User: What surface of bacterial ferrous iron transport protein A does this nanobody cover?

Target: MPEPSDATLGQLRGKQVVVRLRTADPDRTWDLNAELASNDHTWLQLRNPRAGQRTFAVRRDMVVDIEPGKSAAGAVAG

Starting nanobody: QVQLQESGGGLVQPGGSLRLSCAASGTDFKHSLMGWYRQAPGKERELVASILSNGNTKYAESVEGRFTISRDNVKNTLYLQMNSLKPEDTAMYYCRDLYKDSWGQGTQVTVSS

Predicted structure:
Amino acid sequence: MPEPSDATLGQLRGKQVVVRLRTADPDRTWDLNAELASNDHTWLQLRNPRAGQRTFAVRRDMVVDIEPGKSAAGAVAG
Amino acid sequence: QVQLQESGGGLVQPGGSLRLSCAASGTDFKHSLMGWYRQAPGKERELVASILSNGNTKYAESVEGRFTISRDNVKNTLYLQMNSLKPEDTAMYYCRDLYKDSWGQGTQVTVSS
């Protein structure tokens, strides 16, 4: 599975996203809801909204997929 | 070179508790994605729990509510608190650094009456 392209990440930078990380189970991912704060060729820097300006990194090559997250106006629990 | 060393396994009765530890060296532990896996006799190795560098966790359904993964980024140590143990939890438990794809040697957990 190819990692997200530079074009895709550029379109999503600064937005709420769902990042899907590989696990040992190929049919299951770990889905993370966060802001895509920045990225380089190795890392995505994600921001948990409850963490203020702090970011955490996930390896770009562990990302199966990334897509826009739900907007705050339309978000539903669960 | 990444080195991961598990400890804390043993023999325990059903309903009992154990706490596993995994000491890490030679890795950037504070930024790592860490996991606990287990392998029972005759079965494939399965993911039990994982933890991101920010402390977010994910669990297999079979252990959710009973097991707790945690990390100490100062001591470079990963933990698995196992409560309400059942015979089906009997397995060799392994620590893994998922980004480095590195494994420990394992620690045996045996739950029997």

Model: It covers a patch of strands and adjoining loops rich in aromatic side chains. Binder L33, S50, L52 and K58 gather around target W30, binder N54 meets target F56, and binder Y99 lies against target W43, V58, R59 and M62. Numbering runs sequentially along each chain, without an antibody scheme. All structures and outcomes here come from computation rather than measurement.

User: What does the binder mutation D101N do?

Model: It is predicted to be tolerated, with no real change, so the start remains the working design. This CDR3 aspartate has no stable target contact, and the variant cannot be placed reliably.

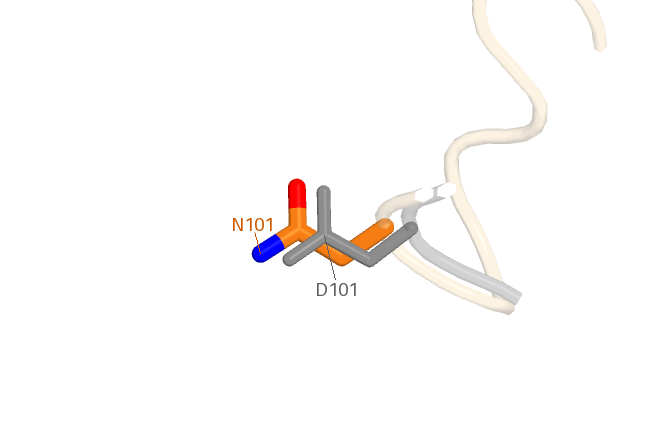
D101N is shown with the old side chain gray and the new one orange; target residues, blue in close-ups, are too distant to appear. Each close-up shows one of several predicted models, with close polar atoms joined by dashes; the discussion ignores those that don't recur across predictions.

User: And S50Q, in CDR2?

Model: S50Q is predicted to impair binding. Serine rests against target W30, where the longer glutamine may not fit, though its placement is uncertain.

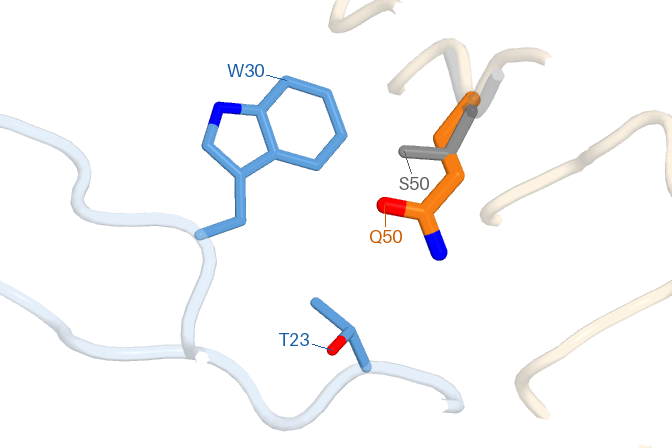
S50Q is shown with target T23 and W30.

User: What about L52F?

Model: This design is expected to be a weaker binder. Leucine touches target W30 and L32. A rigid ring might crowd them, but no dependable model shows this.

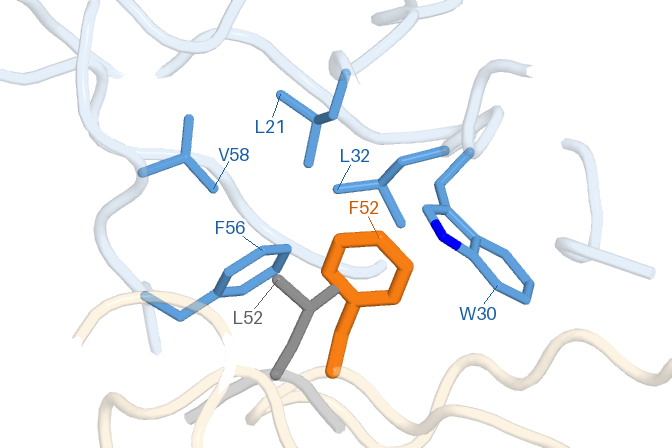
L52F appears with target L21, W30, L32, F56 and V58.

User: What if G55D accompanies D101N?

Model: The pair is predicted to be damaging. Neither original residue holds a steady contact, and the new arrangement is unresolved. Since D101N alone is tolerated, G55D is the likelier cause in this background.

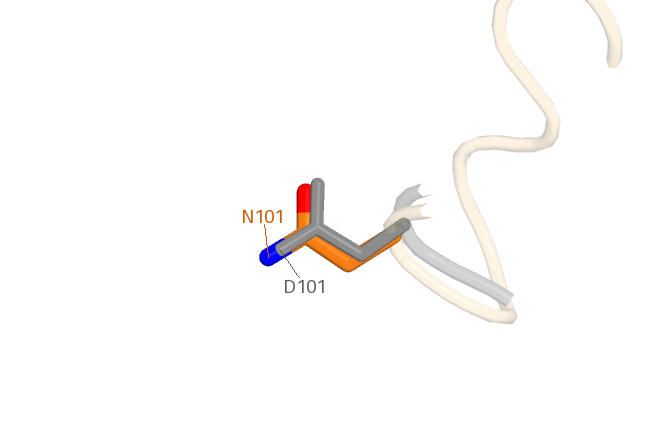
D101N is shown, with no target residue near enough to draw.

User: How does K58F fare?

Model: It is predicted to diminish binding. Lysine lies along target W30 and hydrogen-bonds to the target T29 backbone. Phenylalanine's position is unclear, but its side chain cannot supply that bond.

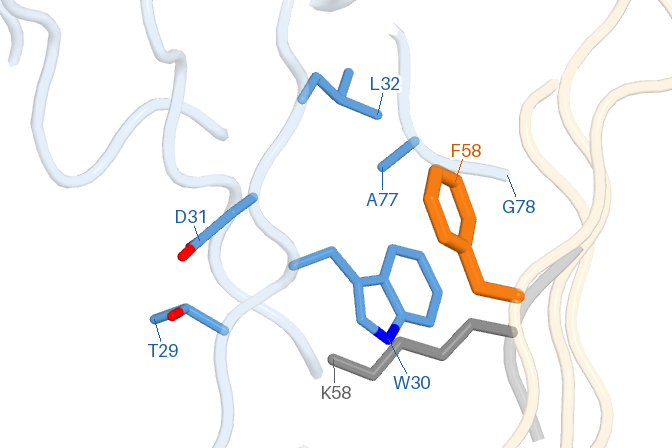
K58F is shown with target residues including T29, W30, D31 and L32.

User: And S53G?

Model: S53G is predicted to impair binding. Serine only grazes target F56 and A57, and the variant has no reliable placement, so contacts explain little. Glycine may loosen CDR2.

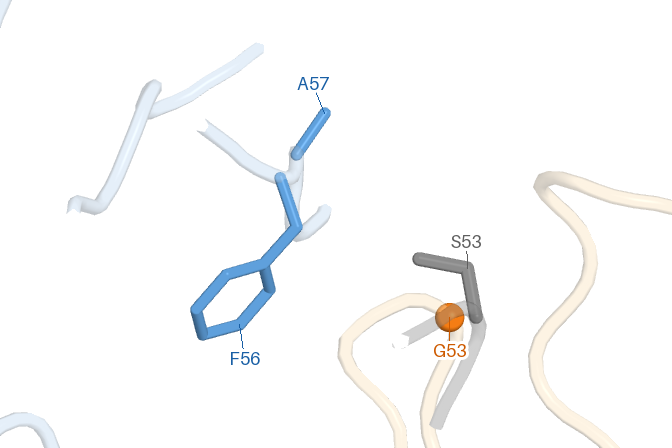
S53G is overlaid on the earlier pose beside target F56 and A57.

User: What does N54D do?

Model: It is predicted to boost binding greatly, and gives the new working design. Both side chains touch target F56, so the contact changes lie elsewhere. Binder H31 gains target W43 as binder Y99 loses it, binder L52 trades target L32 for L21, and framework Y37 exchanges contact with target A24 for a hydrogen bond to D25. Adding a charge with little change in shape may settle the nanobody differently.

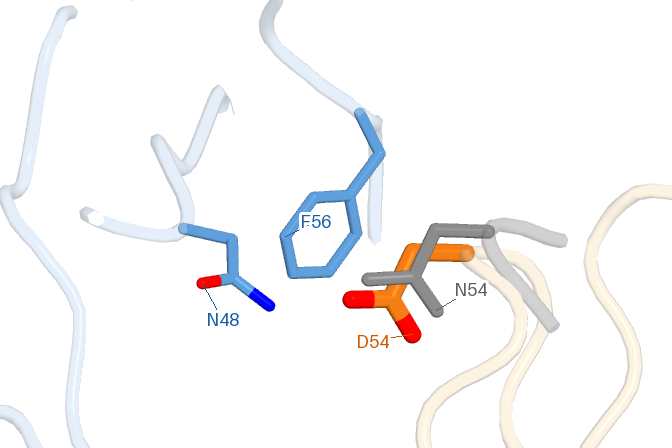
N54D appears with target N48 and F56.

User: What about R96L, in CDR3?

Model: It is predicted to be severely damaging. Arginine touches target A24 and forms a salt bridge with D25. The variant's geometry is uncertain, but leucine cannot pair with that charge, a plausible reason for the loss.

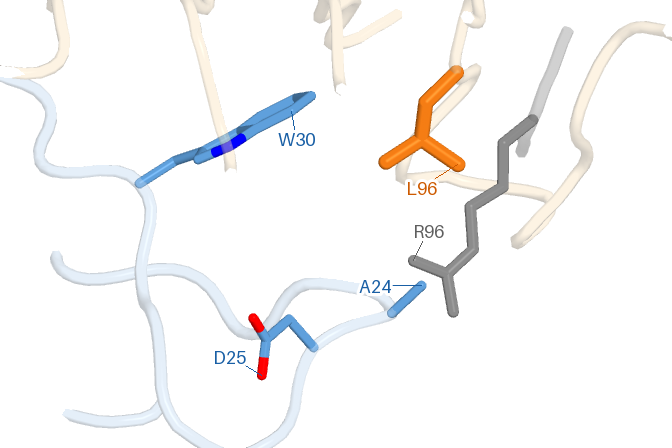
R96L is shown with target A24, D25 and W30.

User: And D28N, in CDR1?

Model: This design is expected to be a much weaker binder. Aspartate merely brushes target W43, and asparagine cannot be located confidently. The contacts do not explain so large an effect.

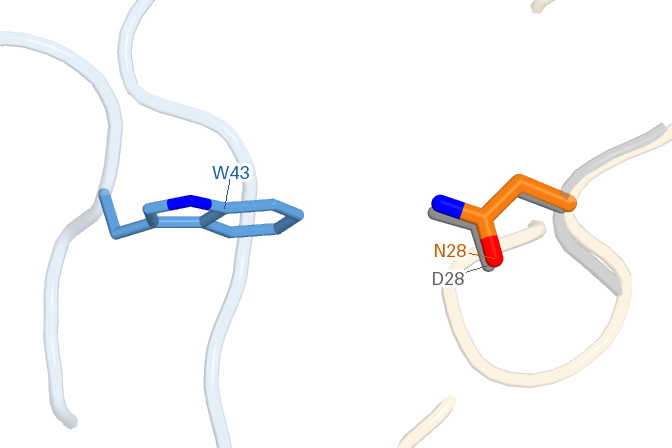
D28N is overlaid on the earlier pose near target W43.

User: How does L52G fare?

Model: It is predicted to diminish binding sharply. Leucine now nestles among target L21, W30 and F56. No trustworthy arrangement emerges with glycine, which presumably leaves that hydrophobic space empty.

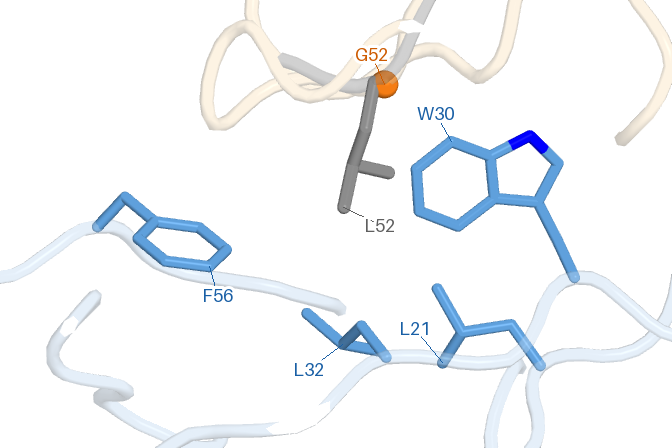
L52G is laid onto the earlier pose with target L21, W30, L32 and F56.

User: What about S53Y?

Model: S53Y is predicted to impair binding greatly. Serine skims target F56 and A57, perhaps leaving too little room for a ring, although tyrosine's placement is unresolved.

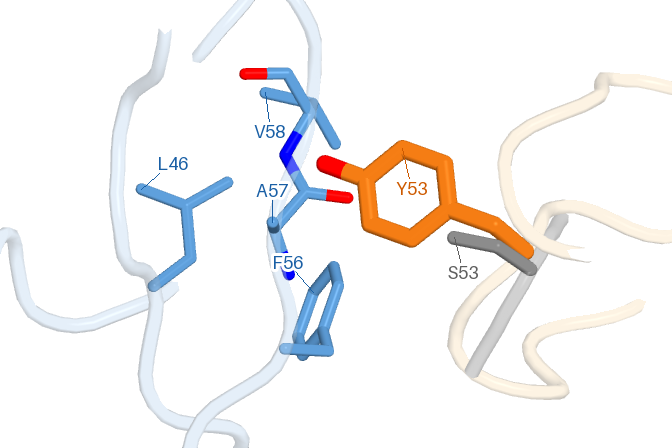
S53Y is laid onto the earlier pose with target L46, F56, A57 and V58.

User: What do G55D and D101N do alongside N54D?

Model: Here the pair is predicted to be advantageous, and both join the working design. Where glycine has no lasting contact, binder D55 touches target N48 and A51, makes a backbone hydrogen bond with N48, and forms a salt bridge with target R54. Binder position 101 touches target A24 before and after.

Binder L52 regains target L32, binder S53 settles against target F56 as binder D54 leaves it, and binder N56 hydrogen-bonds to target N48. Neither mutation is isolated here, but the reversal suggests that N54D positions CDR2 to use the added charge.

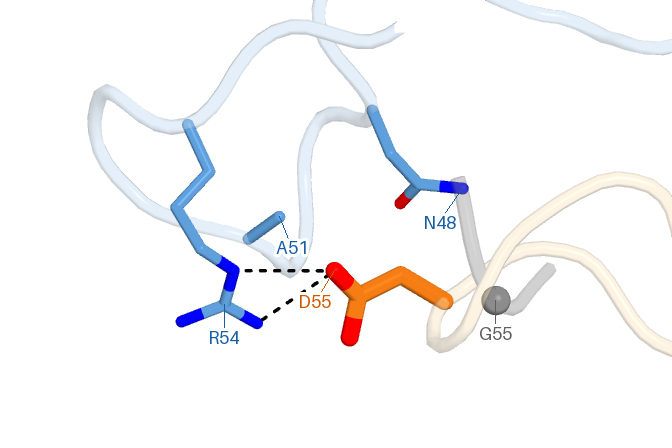
G55D is shown with target N48, A51 and R54, the old binder laid onto the new pose.

User: And L98F with Y99M?

Model: Together they are predicted to be highly damaging. Binder L98 shares a backbone-to-backbone hydrogen bond with target A24, while binder Y99 touches target M62 and hydrogen-bonds to R59. Methionine lacks the hydroxyl and phenylalanine adds bulk, but the variant's structure is uncertain and neither can be singled out.

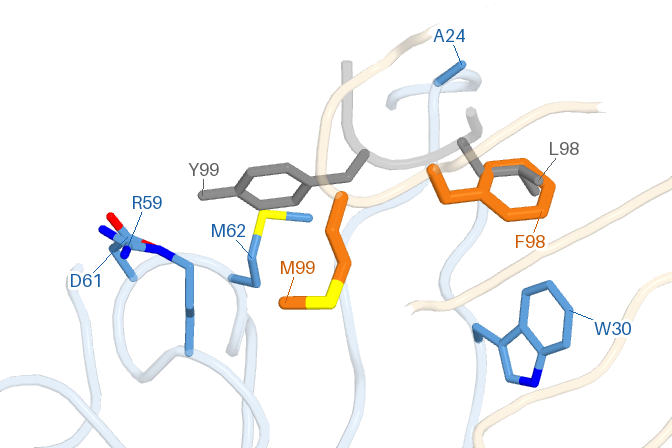
L98F and Y99M appear with target A24, W30, R59, D61 and M62.

User: What does N56I do?

Model: It is predicted to improve binding and enters the working design. Asparagine touches target W30 and F56 and hydrogen-bonds to N48. Isoleucine gives up that bond but contacts all three, plus target L32; binder Y99 also gains target R22. A branched hydrocarbon seems to suit this largely nonpolar patch better than an amide.

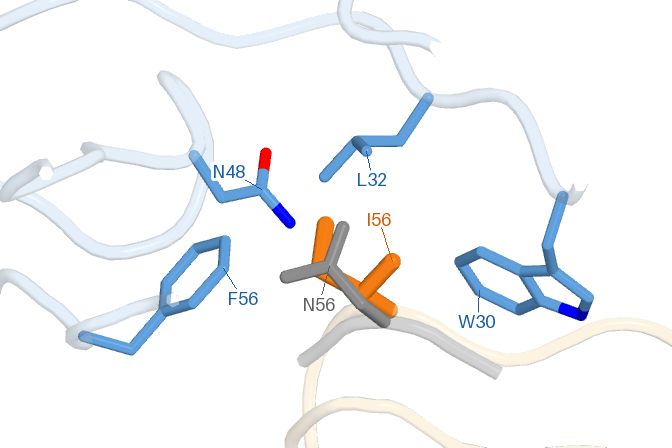
N56I is shown with target W30, L32, N48 and F56.

User: How about Y99N?

Model: This design is expected to be a weaker binder. Tyrosine leans on target R22 and M62, whereas asparagine scarcely reaches them or A24, probably because it is shorter. Binder H31 also loses target A57.

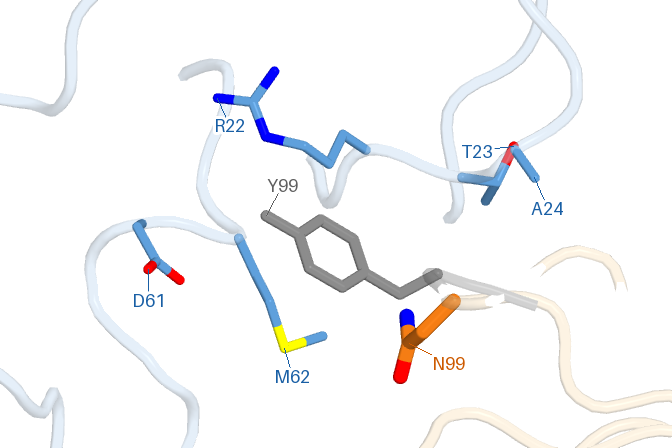
Y99N appears with target R22, T23, A24, D61 and M62.

User: And L98V?

Model: L98V is predicted to diminish binding greatly. Leucine bonds to target A24 through its backbone, which valine could also do. Branching nearer the backbone might distort the loop, but without a credible model that is conjecture.

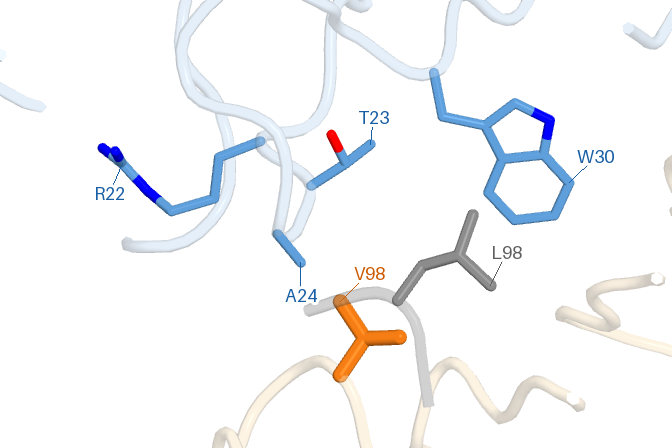
L98V is shown with target R22, T23, A24 and W30.

User: What about N101W?

Model: It is predicted to be damaging. Tryptophan touches target A24 just as asparagine does, while binder H31 loses target A57 and binder Y99 loses target R22. The large ring gains no partner and may nudge the nanobody aside.

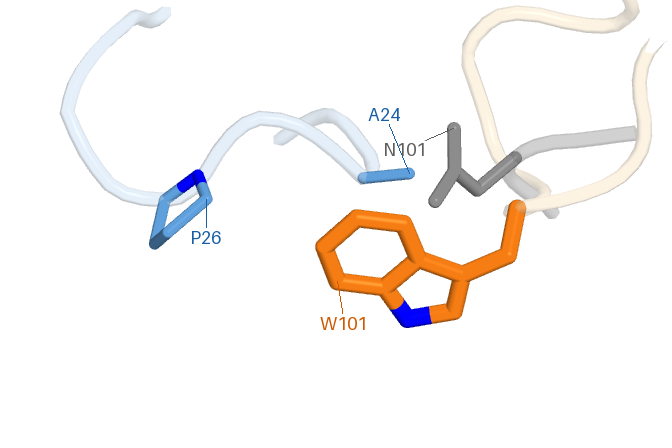
N101W appears with target A24 and P26.

User: How do S53R and I56L fare together?

Model: They are predicted to impair binding. Arginine keeps serine's contact with target F56, but leucine retains only F56 of isoleucine's partners. Binder L52 loses target L32, F56 and V58. Hydrogen bonds gained from binder Y37 to target D25 and binder D55 to target N48 apparently cannot offset the lost packing. The two mutations' effects cannot be separated.

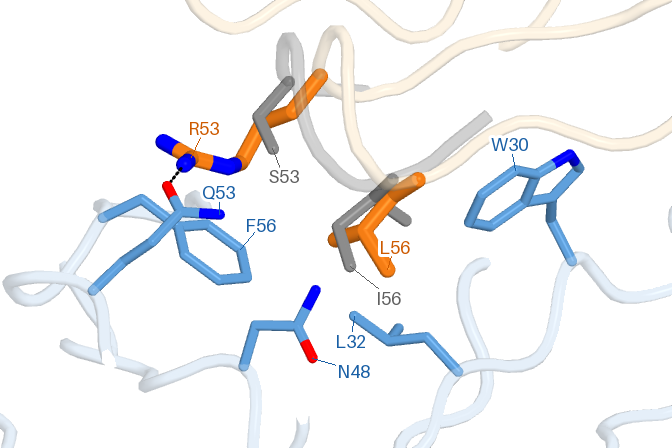
S53R and I56L are shown with target W30, L32, N48, Q53 and F56.

User: Which design comes out best?

Model: The one carrying N54D, G55D, N56I and D101N. It is expected to be a far stronger binder than the start, and its interface is modelled with confidence.

Final nanobody: QVQLQESGGGLVQPGGSLRLSCAASGTDFKHSLMGWYRQAPGKERELVASILSDDITKYAESVEGRFTISRDNVKNTLYLQMNSLKPEDTAMYYCRDLYKNSWGQGTQVTVSS

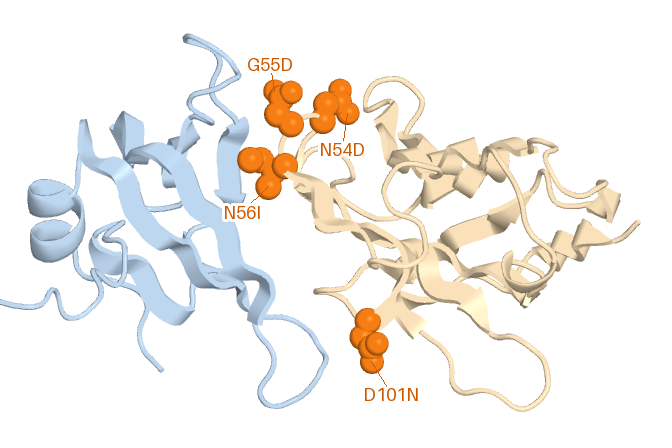
The whole complex shows the target in pale blue and the binder in pale orange, with mutated side chains as orange spheres.

User: What does this target want from a binder?

Model: The predictions favor aliphatic side chains, binder L52 and I56, against target W30, L32 and F56, with binder L33, a small S50 and a hydrogen-bonding K58 also surrounding W30. Around that core they favor complementary charges: binder R96 with target D25 and, once binder D54 is present, binder D55 with target R54. Binder H31 covers target W43 and A57, binder L98 bonds to the target A24 backbone, and the aromatic binder Y99 reaches target R22 and M62.

On the binder, the predictions argue against extra bulk at 50, 52, 53 and 101, glycine at 52 or 53, removing the charge at 28, 58 or 96, and shortening 98 or 99. They also favor revisiting rejected mutations after a neighboring residue changes.